# Designing a minibinder against a Thermoprotei transcription elongation factor

The target is a transcription elongation factor from Thermoprotei, or possibly one domain of it. Proteins of this class assist RNA polymerase as it moves along DNA. The binder is a single chain of 92 residues, largely helical. Every structure and every binding outcome described here was computed; none was measured in a laboratory.

Target sequence: MGRRKKRKKVVPKVVKRLPKIFLCPNCGRQSLSIAMTPIEGSDYSEAVARCGECGLCIKVVVPKLYQPVDAYGKVIDIFESFEGDIEEAISRNECIGGGANTNEPGESGEVPP

Starting binder sequence: SKEEKERKIRELEREYMAEIEERAKEADEESLREIYRELAYELADKAEEQGNPELAENIRRLADYQAEEIKSVEQLIRRFRVLIRIFVNNQQ

Predicted starting complex, target first:
Amino acid sequence: MGRRKKRKKVVPKVVKRLPKIFLCPNCGRQSLSIAMTPIEGSDYSEAVARCGECGLCIKVVVPKLYQPVDAYGKVIDIFESFEGDIEEAISRNECIGGGANTNEPGESGEVPP
Amino acid sequence: SKEEKERKIRELEREYMAEIEERAKEADEESLREIYRELAYELADKAEEQGNPELAENIRRLADYQAEEIKSVEQLIRRFRVLIRIFVNNQQ
Repeated sequence: MGRRKKRKKVVPKVVKRLPKIFLCPNCGRQSLSIAMTPIEGSDYSEAVARCGECGLCIKVVVPKLYQPVDAYGKVIDIFESFEGDIEEAISRNECIGGGANTNEPGESGEVPP
Repeated sequence: SKEEKERKIRELEREYMAEIEERAKEADEESLREIYRELAYELADKAEEQGNPELAENIRRLADYQAEEIKSVEQLIRRFRVLIRIFVNNQQ
């Protein structure tokens, strides 16, 4: 029995307002990508936003139903509320996050060389 | 000119914060969404006048999505400050 070759159905294009690559809240270039990774055994995903131009990295845990555009809202909220030095985090290649770093021990980055 | 851009960001923040405070005094959620959208489109118009119509369109699209999430004055301010930063950092 031959397998019928499945033709790709032509679906009318839904009008998309936001591209899949977002405006970076730090540098303003359209270079922020958001990768969504489901967290096994939970109703959440980890969204990792990375800017290829300035090096910004933001991690946030969001509901599994979130799309990248929904995660982007949380990403810019974290960016705006971050009280640390954004440029220092970028220079150290460190991701910042509203919830992801609250469980860390309280001594990293304070030890002098 | 990073220092110049940060100064311009703070200058615009002060100007827009004054307008937001005045207009948002008695605003409900629907009014907050309208205020955010109007101010974002104003910023987009400035980008277009400065010869950057692609940025202007991107700001308008972003604002349309973000406006639907606005529930408070604090959220409006937070989201609009990001737009200001995007706008200034795309200055030539």

## The site and the starting interface

The site on the target has two faces. One is a run of loops from Lys8 to Gln30, which begins with basic residues (Lys8, Lys13, Arg17) and continues into a greasy stretch (Leu18, Pro19, Ile21, Phe22, Leu23, Pro25). The other is helical, from Val69 to Glu87, and carries several acids, among them Asp70, Asp77, Glu80 and Glu87.

The starting binder met this site mainly with its third and fourth helices. On helix 3, Asn58, Leu62 and Tyr65 lay against the loops and the start of the target's helical face. On helix 4, Arg78, Arg79 and Arg81 paired with target acids, Val82 and Ile86 covered hydrophobic residues, and Asn89 and Asn90 hydrogen-bonded to the target backbone at Asn26 and Gly28.

In each round, mutations were made to the incumbent, the best design so far, and were kept only if the result was predicted to be better.

## Round 1: glutamate 29 to isoleucine, asparagine 58 to glutamine

Glu29, on binder helix 2, had no steady contact with the target. Asn58, on helix 3, rested on target Leu23 and hydrogen-bonded to target Gln30.

The pair was predicted to be beneficial, and both mutations were carried forward. Gln58 kept the same two contacts, and Ile29 still touched nothing on the target. The contacts therefore do not explain the gain. Glutamine is a longer side chain with the same amide group, so it could at least preserve the polar match to Gln30.

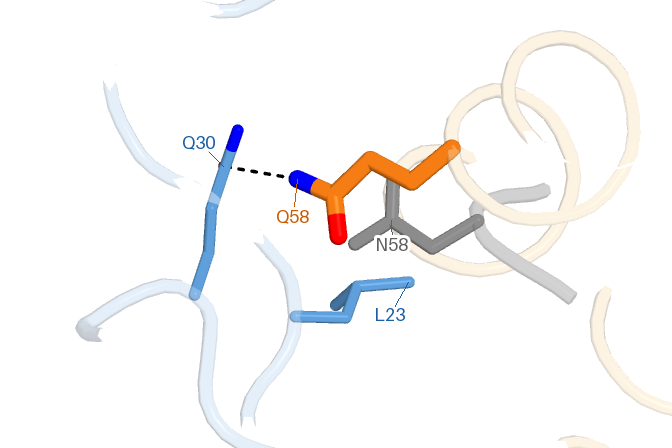
Asparagine 58 to glutamine on the binder, with the old side chain in gray, the new one in orange, and target Leu23 and Gln30 in blue. Throughout, dashed lines are the polar contacts of just the one model drawn; the description keeps to bonds found in a majority of the models.

## Round 2: glutamine 75 to arginine, arginine 81 to tryptophan

Both positions are on helix 4. Gln75 only grazed target Asp77, while Arg81 lay against target Glu80 and formed a salt bridge with it.

Together these mutations were predicted to diminish binding severely, and the incumbent stayed. The model could no longer place the binder reliably, so there are no new contacts to read. One likely factor is that tryptophan, being uncharged, cannot replace the salt bridge to Glu80, but the round does not separate the two changes.

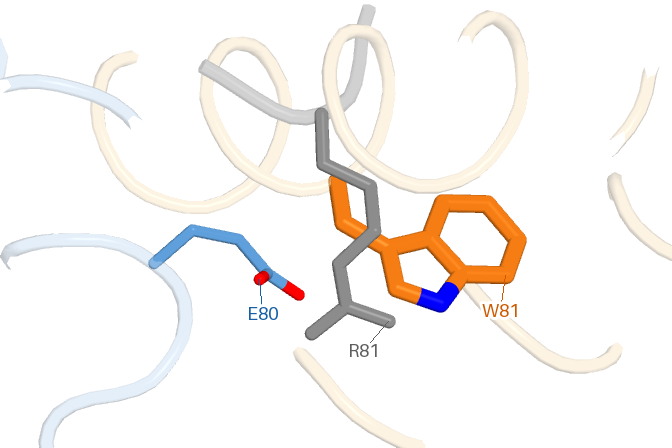
Arginine 81 to tryptophan on the binder, shown beside target Glu80.

## Round 3: arginine 60 to isoleucine, arginine 85 to serine

Arg60, on helix 3, made no steady contact with the target. Arg85, on helix 4, lay against the ring of target Phe79.

The outcome was a large predicted loss, and neither mutation was kept. Again the binder had no trustworthy placement. Serine is much smaller than arginine and probably could not cover Phe79 in the same way, though the change at position 60 may also have contributed.

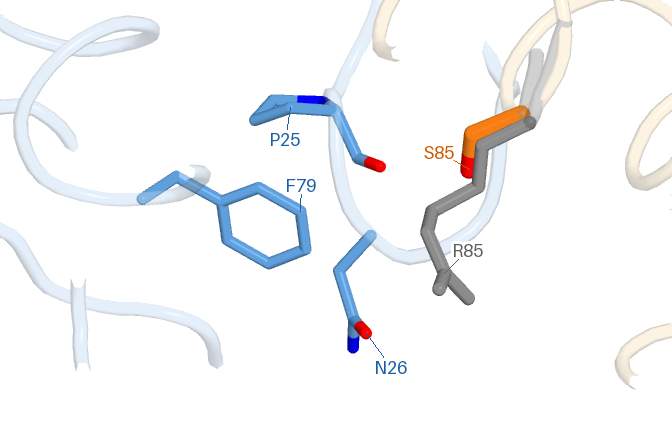
Arginine 85 to serine on the binder, laid onto the earlier design's pose, with target Pro25, Asn26 and Phe79.

## Round 4: glutamine 58 to leucine, aspartate 64 to glutamate

Gln58, introduced in round 1, touched target Leu23 and hydrogen-bonded to target Gln30. Asp64, also on helix 3, had no steady target contact.

This pair was predicted to be strongly deleterious, so the incumbent was unchanged. The modelled complex was too uncertain to give contacts. Leucine could still suit Leu23, but it has no polar group to offer Gln30, which may be part of the cost. Aspartate to glutamate keeps the charge and adds only a little length.

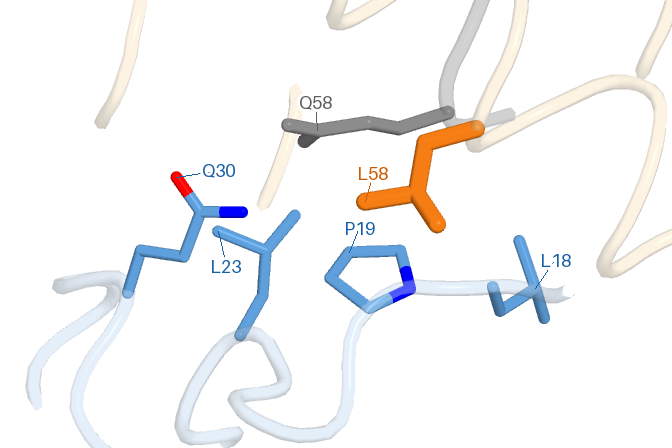
Glutamine 58 to leucine on the binder, with target Leu18, Pro19, Leu23 and Gln30.

## Round 5: arginine 78 to lysine, arginine 81 to glutamate

These two helix 4 arginines faced the target's acidic helix. Arg78 lay against Asp77 and Glu80; Arg81 touched Glu80 and formed a salt bridge with it.

Binding was predicted to fall sharply, and both mutations were dropped. No dependable arrangement emerged. Lysine keeps the positive charge at 78, whereas glutamate reverses it at 81, next to an acid. Repulsion from Glu80 is thus a plausible cause, although the lysine was not tested alone.

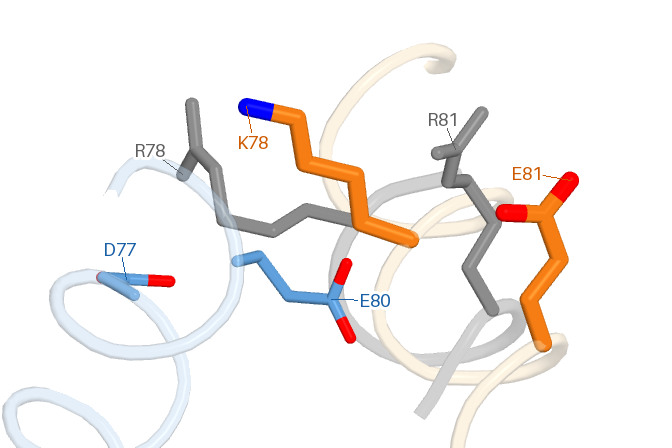
Arginine 78 to lysine and arginine 81 to glutamate on the binder, facing target Asp77 and Glu80.

## Round 6: tyrosine 41 to methionine, asparagine 90 to glutamate

Tyr41, on helix 2, had no steady contact with the target. Asn90, near the end of helix 4, hydrogen-bonded to the backbone of target Gly28.

The model predicted a large loss, and the incumbent stood. The new binder could not be positioned with confidence. Glutamate replaces a neutral amide with a negative charge, which may have disturbed the contact at Gly28, but Tyr41 had changed as well.

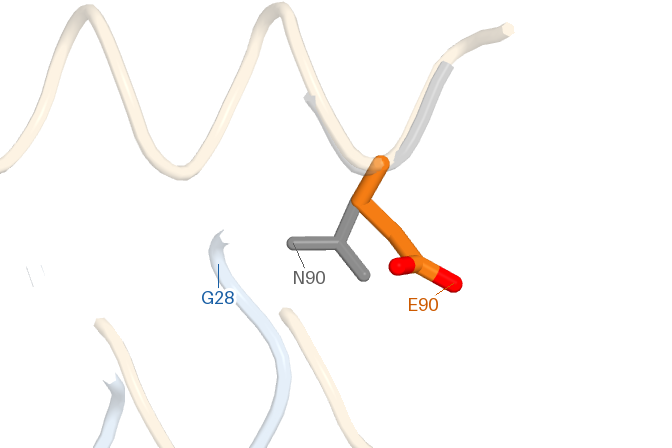
Asparagine 90 to glutamate on the binder, laid onto the earlier design's pose, near target Gly28.

## Round 7: lysine 2 to arginine, isoleucine 77 to methionine

Lys2, on helix 1, made slight contact with target Glu87. Ile77, on helix 4, made no steady contact.

The two mutations together were predicted to be beneficial, and both joined the incumbent. Neither Arg2 nor Met77 showed a steady target contact in this model, so the interface offers no explanation for the gain. Arginine does preserve the positive charge near Glu87.

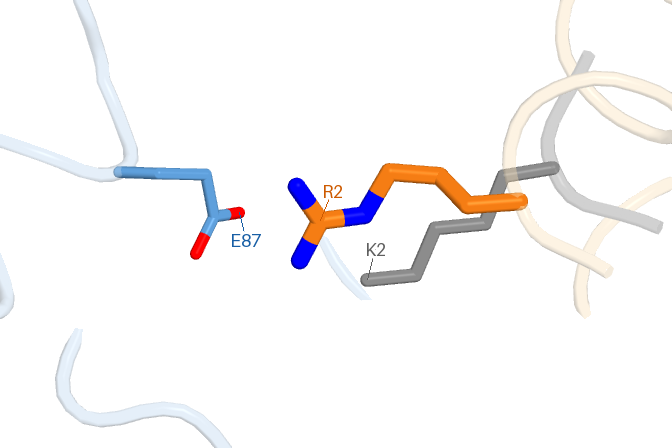
Lysine 2 to arginine on the binder, with target Glu87.

## Round 8: tyrosine 41 to glutamate, asparagine 90 to phenylalanine

The same two positions as in round 6 were changed to different residues. Tyr41 still lacked a steady target contact, and Asn90 still hydrogen-bonded to the backbone of Gly28.

A severe predicted loss followed, and the mutations were discarded. Here the model did show contacts, but in a different pose: Phe90 lay against target Leu23, Cys24, Pro25 and Gly28. Phenylalanine gained greasy contact but cannot make the side-chain hydrogen bond that asparagine made. That exchange may have been unfavorable, with the glutamate at 41 a possible contributor.

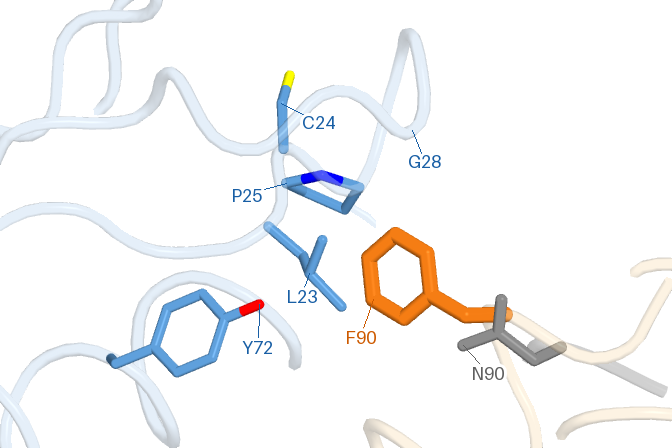
Asparagine 90 to phenylalanine, with the old binder laid onto the new pose, near target Leu23, Cys24, Pro25, Gly28 and Tyr72.

## Round 9: aspartate 64 to leucine, glutamate 68 to valine

Both residues are on helix 3. Asp64 had only glancing contact with target Val10, Val11 and Lys13, and Glu68 had no steady contact.

The pair was predicted to be neutral, so the incumbent was retained. Leu64 brushed target Pro12 instead, and Val68 touched nothing steadily. With so little contact before or after, a small effect is unsurprising.

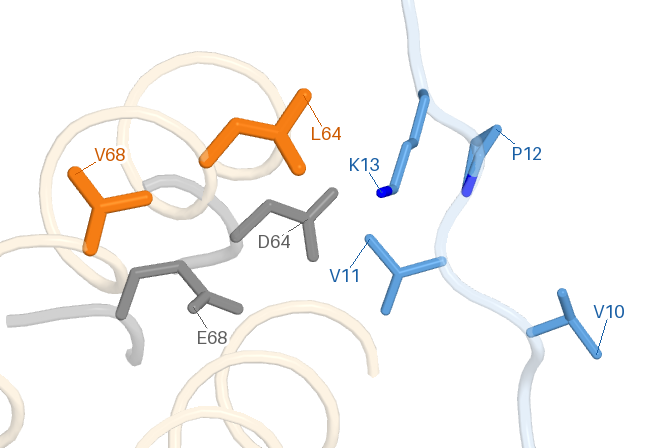
Aspartate 64 to leucine and glutamate 68 to valine on the binder, with target Val10, Val11, Pro12 and Lys13.

## Round 10: tyrosine 65 to histidine, arginine 79 to tyrosine

Tyr65, on helix 3, lay against target Val69 and Asp70 and hydrogen-bonded to Asp70. Arg79, on helix 4, touched Gly73 and Ile76, hydrogen-bonded to the backbone of Gly73 and formed a salt bridge with Asp77.

Changing both was predicted to be highly deleterious, and neither was kept. The model gave no reliable binding mode. Tyrosine at 79 lacks the positive charge that paired with Asp77, a probable weakness, but the histidine at 65 also altered a contacting residue, and the two effects cannot be separated.

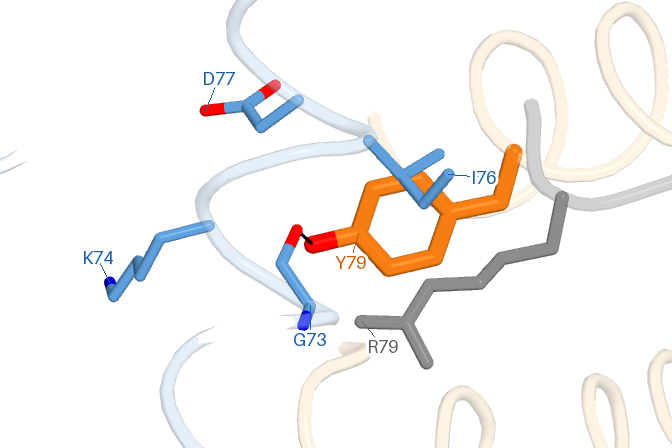
Arginine 79 to tyrosine on the binder, with target Gly73, Lys74, Ile76 and Asp77.

## Round 11: arginine 2 to tryptophan, arginine 85 to isoleucine

Arg2, carried from round 7, had no steady target contact. Arg85 covered target Phe79, as it had before round 3.

Binding was predicted to drop steeply, leaving the incumbent in place. Once more, the contacts could not be resolved. Isoleucine is hydrophobic, yet it fared no better here than serine had in round 3. Both are shorter than arginine and uncharged, which may matter beside Phe79, though each was tested with a different partner mutation.

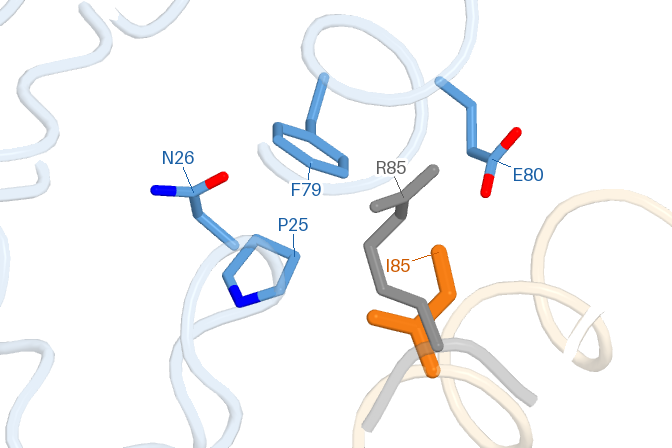
Arginine 85 to isoleucine on the binder, with target Pro25, Asn26, Phe79 and Glu80.

## Round 12: arginine 61 to isoleucine, glutamate 69 to glutamine

Arg61, on helix 3, had hydrogen-bonded to the backbone of target Arg17 in the starting design but held no steady contact in the incumbent. Glu69, also on helix 3, sat close to target Asp70, an acid near an acid.

This was a predicted gain, and both mutations were carried forward. The pose shifted. Ile61 now lay against target Arg17 and Pro19, and Gln69 hydrogen-bonded to the backbone of Asp70. Elsewhere, binder Glu57 formed a salt bridge with Arg17, Leu62 reached Phe22, and Arg78 moved its salt bridge from Asp77 to Glu80. Relief of the like-charge clash at Asp70 is a reasonable partial explanation, but the round does not apportion credit.

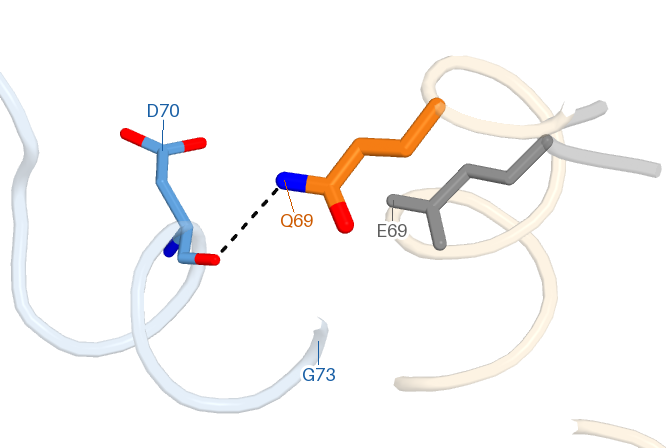
Glutamate 69 to glutamine on the binder, with target Asp70 and Gly73.

## Round 13: glutamate 11 to valine, glutamate 34 to aspartate

Glu11, on helix 1, made no steady target contact. Glu34, on helix 2, lightly touched target Val10.

The predicted effect was neutral, and the incumbent remained. Asp34 grazed target Lys9 instead, while Val11 stayed clear of the target. The model also lost the salt bridges from Glu57 to Arg17 and from Arg78 to Glu80, along with Ile61's contact with Arg17. Why these losses carried no visible penalty is not explained by the contacts.

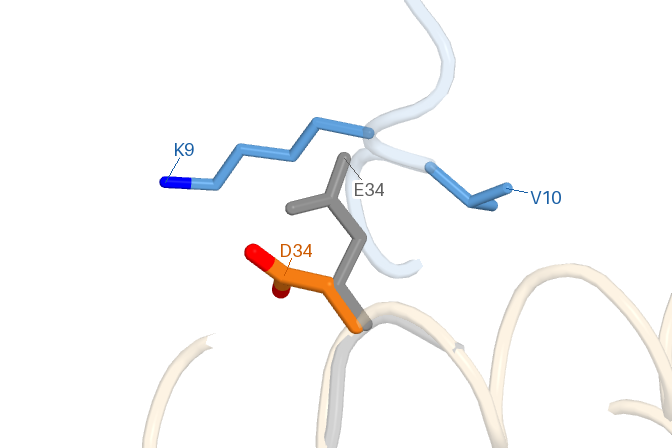
Glutamate 34 to aspartate on the binder, with target Lys9 and Val10.

## Round 14: arginine 23 to tyrosine, isoleucine 86 to threonine

Arg23, on helix 1, had no steady contact with the target. Ile86, on helix 4, lay against target Leu23, Cys24, Pro25 and Gly28.

The pair was predicted to be severely deleterious, and both mutations were rejected. In a shifted pose, Tyr23 touched target Arg3 and hydrogen-bonded to its backbone, but Thr86 kept only Leu23 and Gly28. Threonine is smaller and more polar than isoleucine, so weaker hydrophobic cover is a likely contributor. The new contacts at Arg3 did not offset the overall loss.

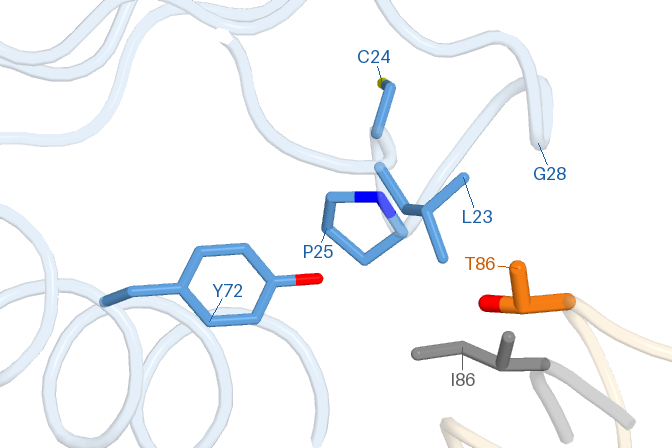
Isoleucine 86 to threonine on the binder, with target Leu23, Cys24, Pro25, Gly28 and Tyr72.

## Round 15: glutamate 34 to glutamine, lysine 71 to serine

Glu34 again made only light contact with target Val10. Lys71, in a binder loop, just reached target Glu107.

No real change in binding was predicted, so the incumbent was kept. Neither new residue held a steady target contact. The pose shifted, and Glu57 and Ile61 lost their contacts with Arg17 and Pro19. The original side chains had contributed little visible contact, which fits the neutral result.

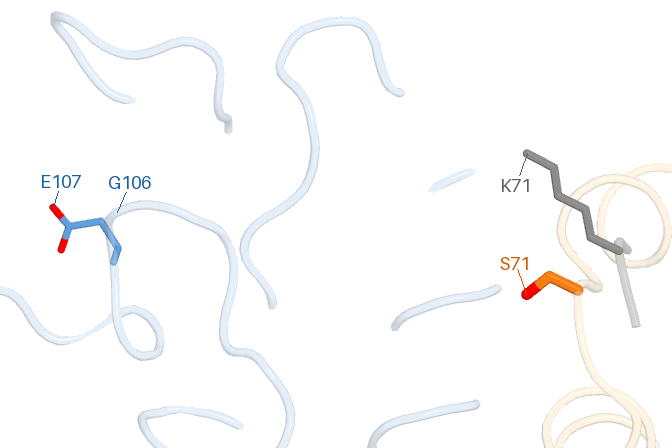
Lysine 71 to serine on the binder, with target Gly106 and Glu107.

## Round 16: glutamate 34 to arginine, phenylalanine 80 to isoleucine

Glu34 was changed once more, this time with its charge reversed. Phe80, on helix 4, had no steady target contact.

These mutations were also predicted to be neutral, and neither was adopted. Arg34 and Ile80 made no steady contacts. The shifted pose brought binder Arg60 near target Lys9, two positive charges together, and lost Glu57's salt bridge to Arg17 and Ile61's contact with Pro19. Position 34 appears too peripheral for its charge to matter much.

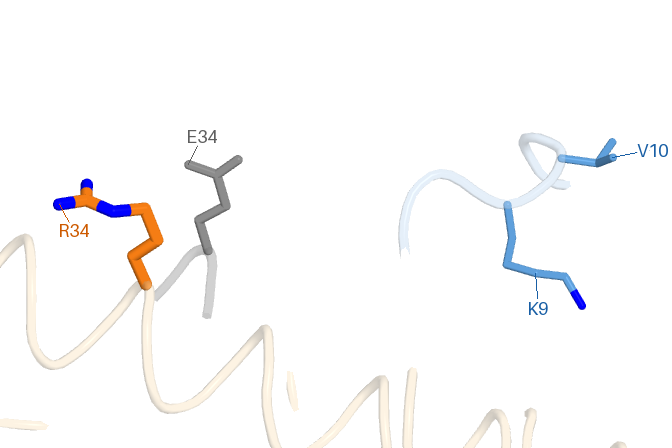
Glutamate 34 to arginine on the binder, with target Lys9 and Val10.

## The final design

The incumbent from round 12 was the overall best. It combined arginine 2, isoleucine 29, glutamine 58, isoleucine 61, glutamine 69 and methionine 77, and was predicted to bind far better than the starting design. In its final model, Arg2 formed a salt bridge with target Glu87, a contact not seen when that mutation was introduced.

Final binder sequence: SREEKERKIRELEREYMAEIEERAKEADIESLREIYRELAYELADKAEEQGNPELAEQIRILADYQAEQIKSVEQLMRRFRVLIRIFVNNQQ

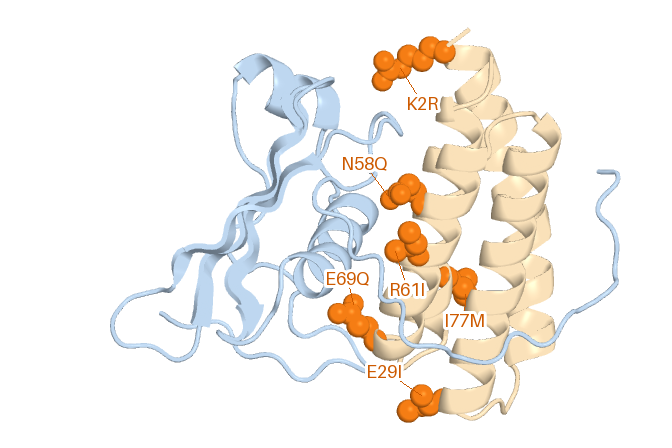
The whole final complex, with the target in pale blue, the binder in pale orange, and the side chains that differ from the start as orange spheres.

## What this target wants from a binder

The predictions favor a binder that presents two helices with different jobs. Helix 4 should bring positive charge to the target's acidic helix: arginines at 78, 79 and 81 met Asp77 and Glu80. Replacing Arg81 with tryptophan or glutamate coincided with large predicted losses, as did replacing Arg79 with tyrosine, always alongside another mutation. Arginine also looks best at 85, over Phe79, where serine and isoleucine both accompanied failures.

Further along helix 4, a hydrophobic residue at 86 suits Leu23, Cys24 and Pro25, and threonine looked too slight. At 90, asparagine's hydrogen bond to the Gly28 backbone seems worth keeping. Glutamate and phenylalanine both fared badly there, but position 41 changed each time.

On helix 3, position 58 favors an amide that can touch Leu23 and bond to Gln30; leucine was a poor substitute in the one pair that tested it. Position 69, beside Asp70, favors a neutral polar residue over an acid, and position 61 accepts isoleucine near Arg17 and Pro19. These last two changes were tested only together. Leu62 and Tyr65 also belong to the modelled interface, though Leu62 was never varied and Tyr65 only alongside Arg79.

Positions at the rim appear forgiving. Aspartate, glutamine and arginine at 34 were all predicted to be neutral, as was the pair at 64 and 68. What to avoid is acid facing the target's acidic helix, loss of the arginines that pair with it, and small or polar replacements where the binder covers the greasy loop.